The target is a type II toxin-antitoxin system VapC family toxin from Pseudomonadota.

Target sequence: MILVDTSIWIDHLHTGDPVMDRLLREDTVVLHPFVLGEIALGNLKDRKRVLAELDTIPAAGMVANEDVLELIHQQELAGSGIGLIDAHLIASTLLVGDDLLWTRDRRLAAVAHRLGIDATSD

Starting minibinder sequence: MPPRPWSRVIVKMVVRAARRYLESARENPKARRFDREMARRMIRALRKRGFDDLAAELERDFREVFA

Every structure and binding effect described here comes from computation, not measurement.

## Variant 1

Q: In the binder's first helix, A17 rests on target L95; in its second, F34 rests on target A59. What does A17->T + F34->H do?

A: It is predicted to be advantageous and becomes the parent sequence. T17 keeps the L95 contact, H34 only grazes A59, and binder K12 gains a salt bridge to target E70. Neither mutation can be credited alone.

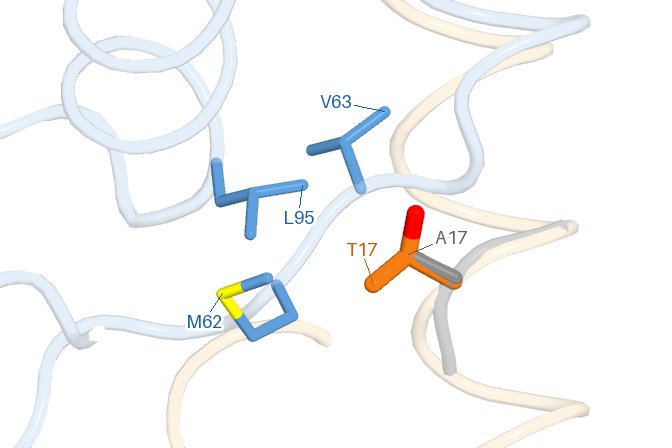
A17->T beside target M62, V63 and L95, with the old side chain gray, the new one orange and target residues blue. These views use one predicted model apiece and draw its polar contacts as dashes; the text follows the consensus of the predictions, so the two can differ.

## Variant 2

Q: Binder M13 nestles among target V63, A91, L94 and L95, while binder A45 meets target V96. How does M13->Q + A45->L fare?

A: It underperforms severely in silico, and no reliable bound arrangement emerges. A polar amide probably suits the hydrophobic patch poorly, though leucine could also crowd V96.

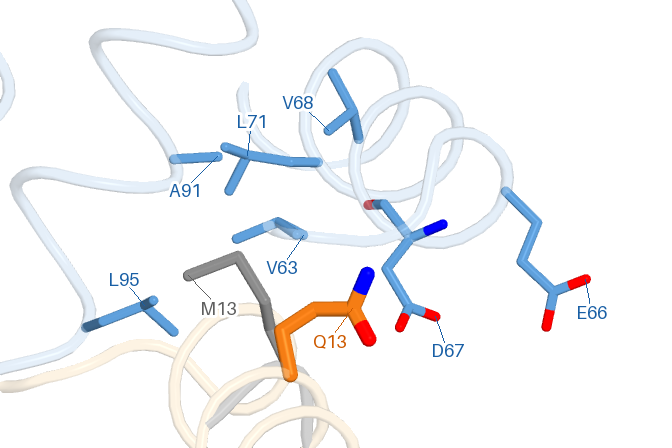
M13->Q, overlaid on the parent's pose, with target V63, L71, A91 and L95.

## Variant 3

Q: Binder M42, in the second helix, shares target L95 with binder M13. What follows from M13->N + M42->V?

A: The pair is predicted to be highly damaging. V42 still reaches L95, but N13 leaves the hydrophobic patch to hydrogen-bond with the backbone of target D67, and binder R16 loses its salt bridge to target E66. The vacated patch is the likelier cause.

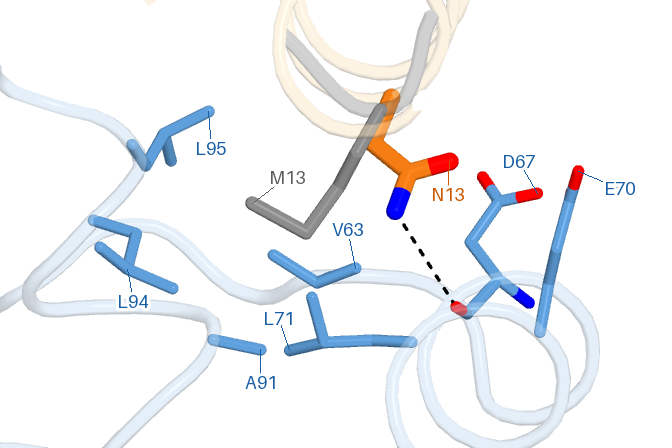
M13->N with target V63, D67, A91, L94 and L95.

## Variant 4

Q: Binder R41 touches target V96 and pairs with D99, and binder R49 hydrogen-bonds to the backbone of target G97. Does R41->Y + R49->H help or hurt?

A: It is expected to reduce affinity. Y41 hardly reaches V96 and forms no salt bridge, while H49 touches G97 without the hydrogen bond. Arginine's reach and charge may matter along this acidic loop.

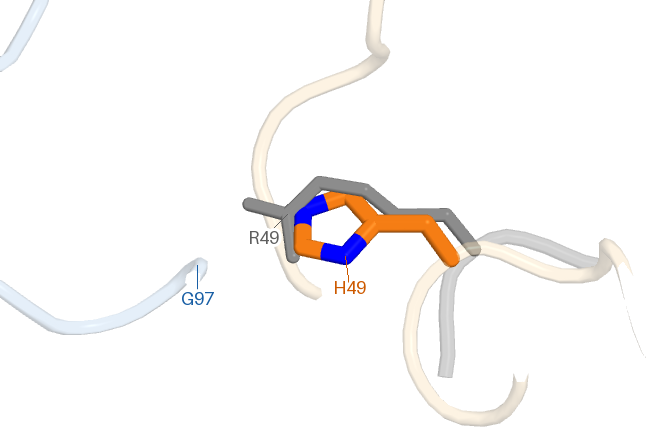
R49->H beside target G97.

## Variant 5

Q: Binder V9 lies against target E70, L71 and Q74, and binder M38 skims target A59, A60 and G61. What about V9->T + M38->L?

A: This is predicted to be tolerated, and the parent stays. T9 keeps E70 and Q74 but not L71, L38 settles against G61, and binder K12 loses its salt bridge. Threonine's valine-like shape may suffice at this partly polar site.

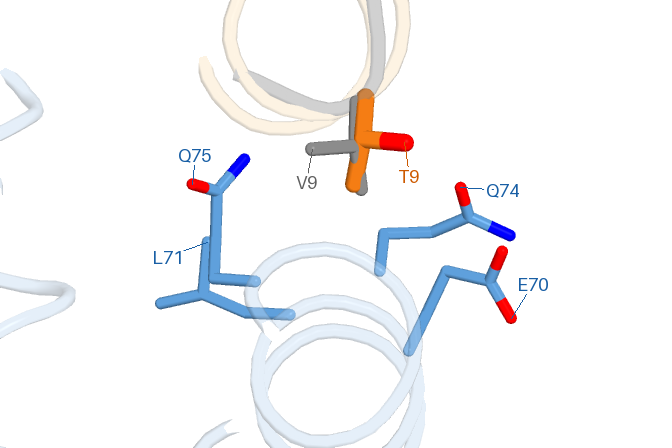
V9->T with target E70, L71, Q74 and Q75.

## Variant 6

Q: Binder R4, in the opening loop, touches target G116, and binder M42 covers target L95. What is the effect of R4->A + M42->E?

A: The variant underperforms in silico. A4 has no lasting contact, and E42 remains against L95. Placing a carboxylate on a leucine is probably costly, although the lost arginine may contribute.

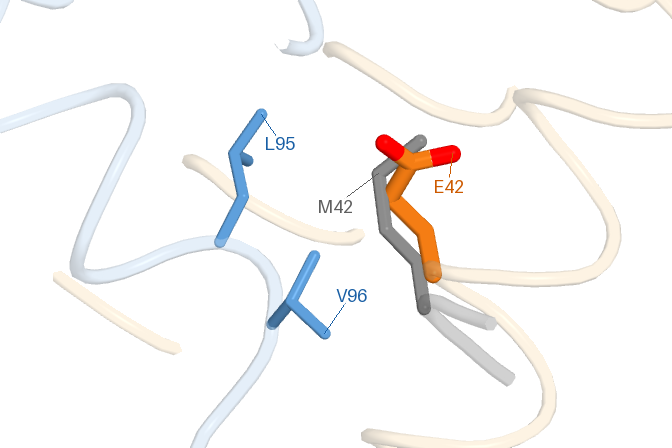
M42->E beside target L95 and V96.

## Variant 7

Q: Binder Y21 rests on target G61 and hydrogen-bonds to the M62 backbone; binder K48 pairs with target D98. Where does Y21->I + K48->L lead?

A: Predicted affinity is essentially unchanged, so the parent stays. Both polar interactions vanish, but binder H34 gains contact with target P58 and a hydrogen bond to the A59 backbone. These may compensate, or the lost interactions may matter little.

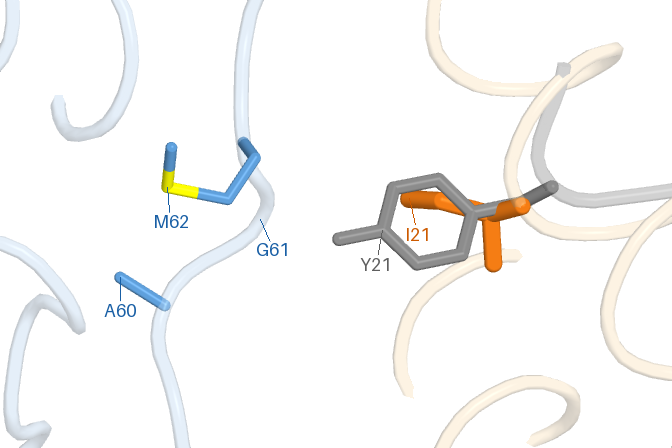
Y21->I with target A60, G61 and M62.

## Variant 8

Q: With binder R4 by target G116 and binder M13 in the patch around target L95, how does R4->Y + M13->E compare?

A: A steep drop in affinity is expected, and the binder's placement becomes too uncertain to read contacts from. Burying a negative charge among hydrophobic side chains is the likely problem, though Y4 is not tested separately.

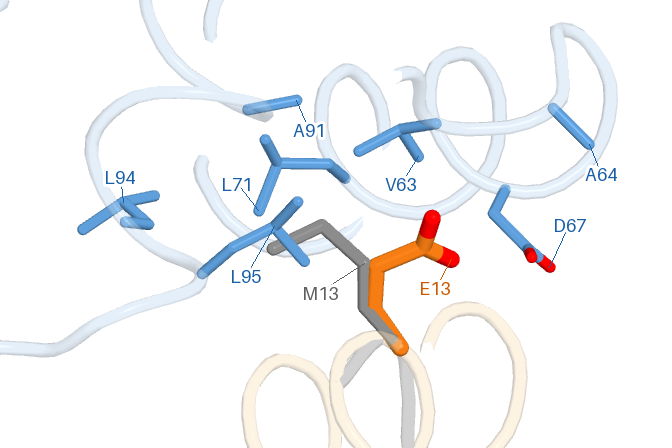
M13->E, overlaid on the parent's pose, with target V63, A91, L94 and L95.

## Variant 9

Q: Binder T17 sits on target L95, while binder R20 touches target A64 and pairs with D67. What happens with T17->Y + R20->K?

A: It is predicted to be very damaging. Y17 reaches target V63, D67 and L95 and hydrogen-bonds to D67 and the A64 backbone, yet K20 disengages, and binder V9 and K12 lose target E70. The bulky ring may displace the helix, so extra local contacts need not help.

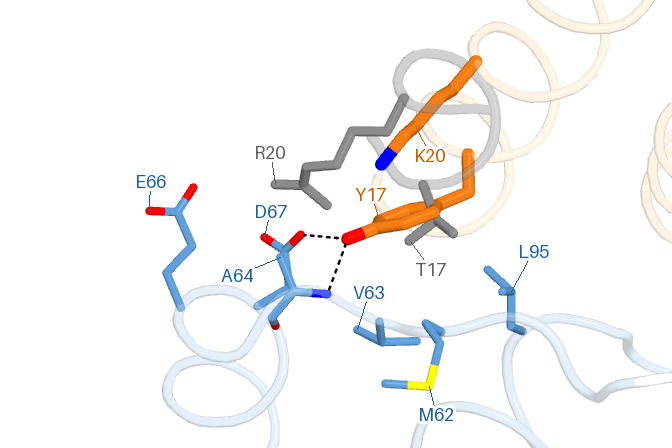
T17->Y + R20->K with target V63, A64, D67 and L95.

## Variant 10

Q: Binder I10 leans on target L94, and binder R20 bridges to target D67. What does I10->L + R20->M bring?

A: Affinity is expected to fall. L10 only brushes L94, M20 only brushes target M62, and binder S7 loses its hydrogen bond to target Q75. Looser packing and the missing charge are both plausible causes.

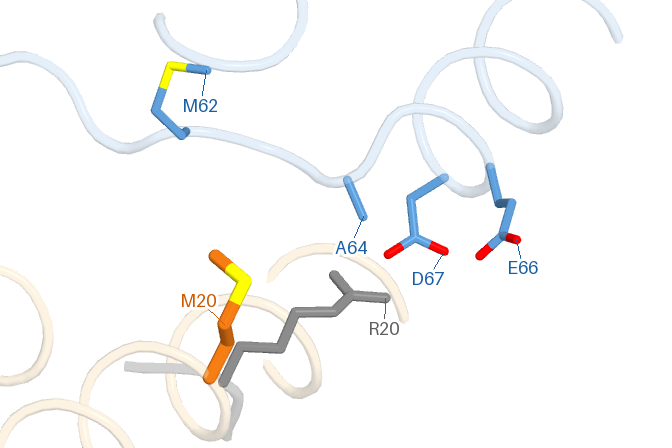
R20->M with target M62, A64, E66 and D67.

## Variant 11

Q: Binder R16 forms salt bridges with target E66 and D67, and binder R49 bonds to the target's G97 backbone. How does R16->Y + R49->L perform?

A: It underperforms by a wide margin in silico. Y16 scarcely meets D67, L49 makes no stable contact, and binder K12 loses target E70. The target's acidic helix is left short of positive partners, which probably explains much of the loss.

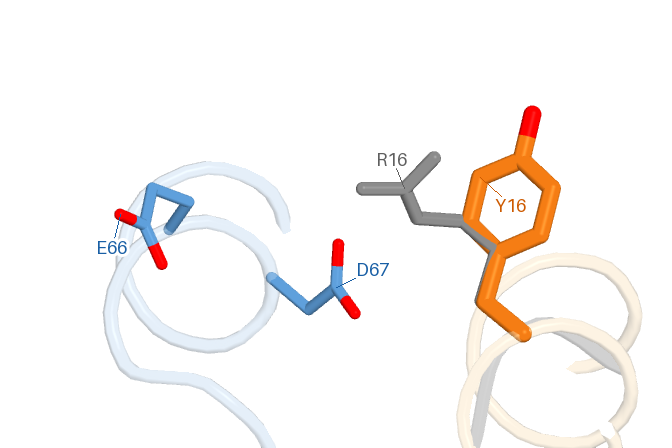
R16->Y beside target E66 and D67.

## Variant 12

Q: Binder W6, in the opening loop, grazes target L94, L95 and G97, and binder M42 lies on L95. What comes of W6->F + M42->I?

A: The pair is predicted to be tolerated, without replacing the parent. F6 rests on G97 and I42 keeps L95, while binder R4 gains contacts and binder S7 and V9 lose some. Both mutations preserve hydrophobic character, which may be enough here.

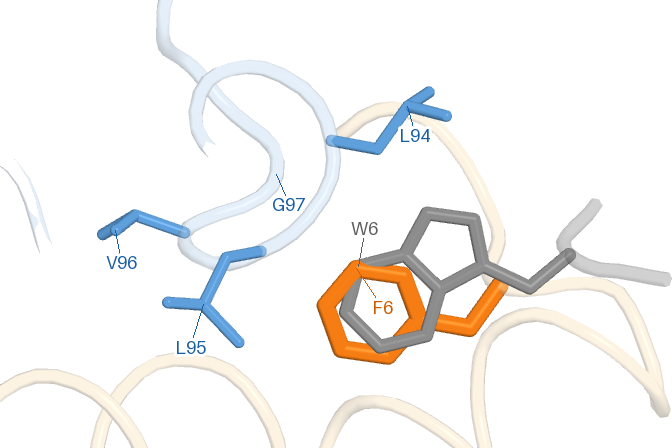
W6->F with target L94, L95, V96 and G97.

## Variant 13

Q: In the binder's second helix, E37 has no lasting target contact, and M38 skims target A59 to G61. What does E37->W + M38->L do?

A: It is expected to enhance affinity and becomes the new parent sequence. W37 covers target M1 and P58, L38 fits against A60 and G61, and binder H34 adds P58 and a hydrogen bond to the A59 backbone. Binder S7 switches from target Q75 to Q74, and binder I10 loses target L94.

Since M38->L brought no gain alongside V9->T, the indole's new nonpolar contact is a plausible driver, but it is never tested alone.

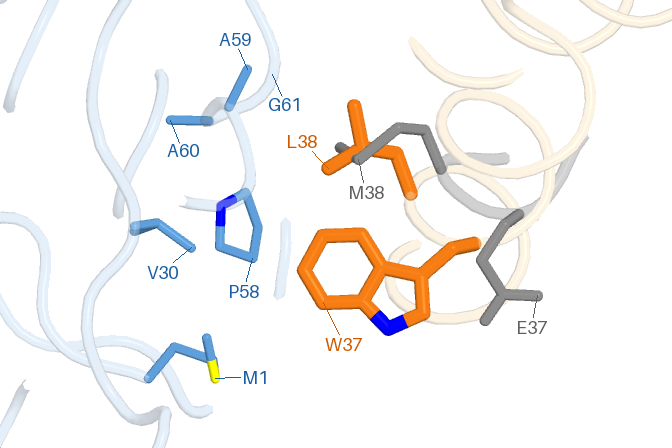
E37->W + M38->L with target M1, P58, A59, A60 and G61.

## Variant 14

Q: Binder N28, between the helices, has no steady partner on the target, and binder A45 touches target V96. Does N28->D + A45->G matter?

A: It performs on a par with the parent in silico and is not kept. Neither new residue holds a contact, while binder I10 and M13 regain target L94. The alanine's methyl group seems dispensable.

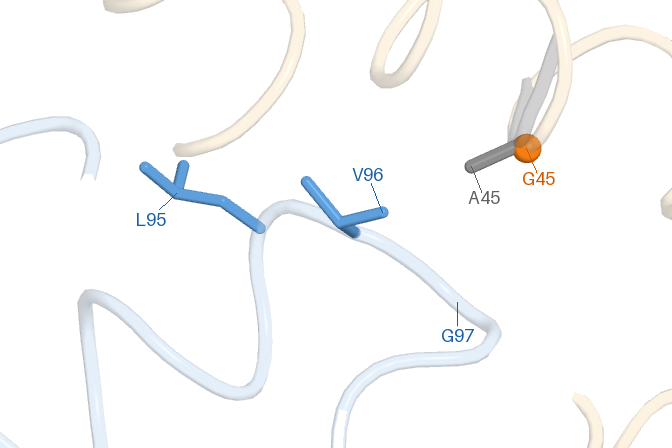
A45->G beside target L95, V96 and G97.

## Variant 15

Q: Binder R41 now touches target M1 and V96 and pairs with D99, while binder R44 brushes target D98. What results from R41->H + R44->W?

A: A large loss of affinity is predicted. H41 retains only V96, W44 lies against D98, and binder L38 loses target A60. Removing positive charge beside these aspartates probably outweighs the added packing.

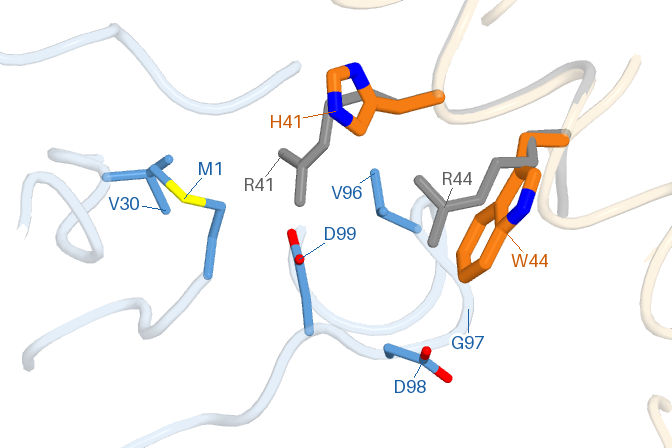
R41->H + R44->W with target M1, V96, D98 and D99.

## Variant 16

Q: Binder V9 contacts target E70 and Q74, and binder R44 lightly meets target D98. How does V9->A + R44->F turn out?

A: It is predicted to be damaging. A9 keeps only Q74, F44 hardly engages D98, and binder S7 and K12 lose their polar links to the target. Alanine may be too small where threonine sufficed, though the lost charge at 44 could also count.

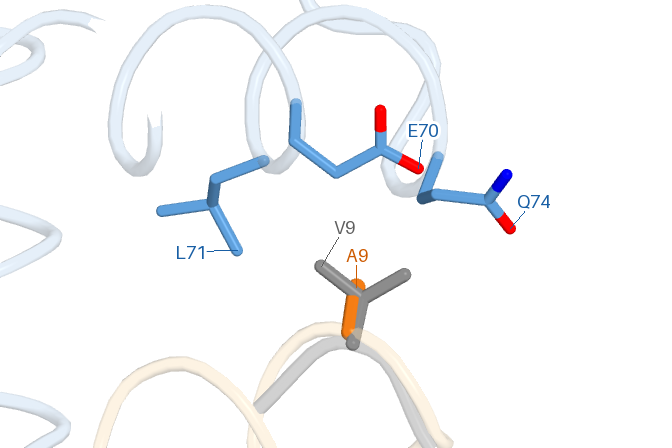
V9->A with target E70, L71 and Q74.

## Variant 17

Q: Binder H34 rests on target P58 and A59 and hydrogen-bonds to the A59 backbone; binder R44 sits near target D98. What of H34->F + R44->M?

A: This variant underperforms in silico. F34 keeps the packing but cannot form the hydrogen bond, M44 makes no stable contact, and binder L38 loses target A60. Histidine's polar ring may be useful, but every variant lacking R44 also does worse.

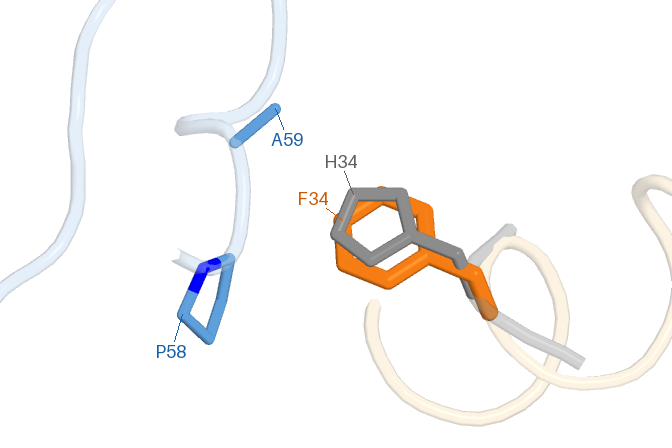
H34->F beside target P58 and A59.

## Variant 18

Q: Binder R16 pairs with target E66 and D67, and binder R41 with target D99. What is the effect of R16->G + R41->L?

A: It is expected to reduce affinity sharply. G16 loses contact and L41 keeps only target V96. Salt bridges probably account for the loss on both helices, and glycine may also destabilize the first.

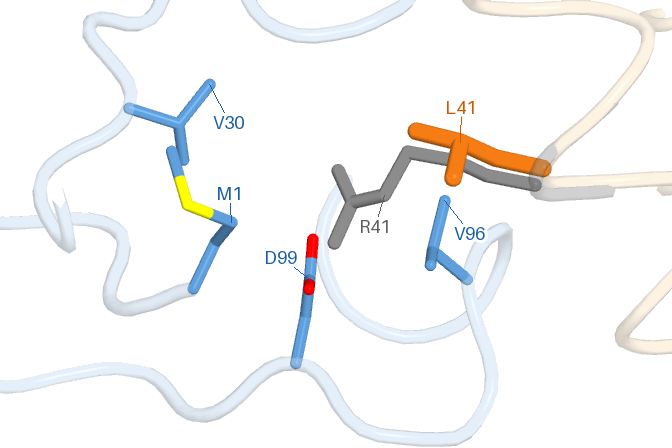
R41->L with target M1, V30, V96 and D99.

## What the target wants

The best design is variant 13, carrying A17->T + F34->H + E37->W + M38->L. It far outperforms the starting binder in silico, with a confidently modelled interface.

Final sequence: MPPRPWSRVIVKMVVRTARRYLESARENPKARRHDRWLARRMIRALRKRGFDDLAAELERDFREVFA

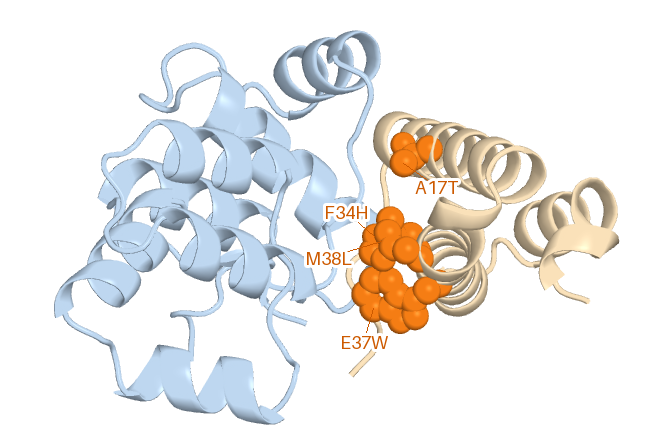
The final complex, with the target pale blue, the binder pale orange and the mutated side chains as orange spheres.

The predictions favor a hydrophobic center around target V63, A91 and L95, covered by binder M13, V14, a small residue at 17 and a nonpolar one such as methionine or isoleucine at 42. Around it they favor binder arginines: R16 for target E66 and D67, R41 for target D99, and perhaps R20, R44 and R49. Binder H34, W37 and L38 suit the target's M1 and its P58 to G61 loop, offering nonpolar surface and a backbone hydrogen bond. Binder position 9 appears to need a valine-sized side chain, while 6, 21, 28, 45 and 48 look more forgiving.

The predictions disfavor polar or charged residues at binder position 13, acid at 42, a bulky ring at 17 and loss of the arginines facing acidic patches. Because the mutations come in pairs, each of these preferences remains an inference.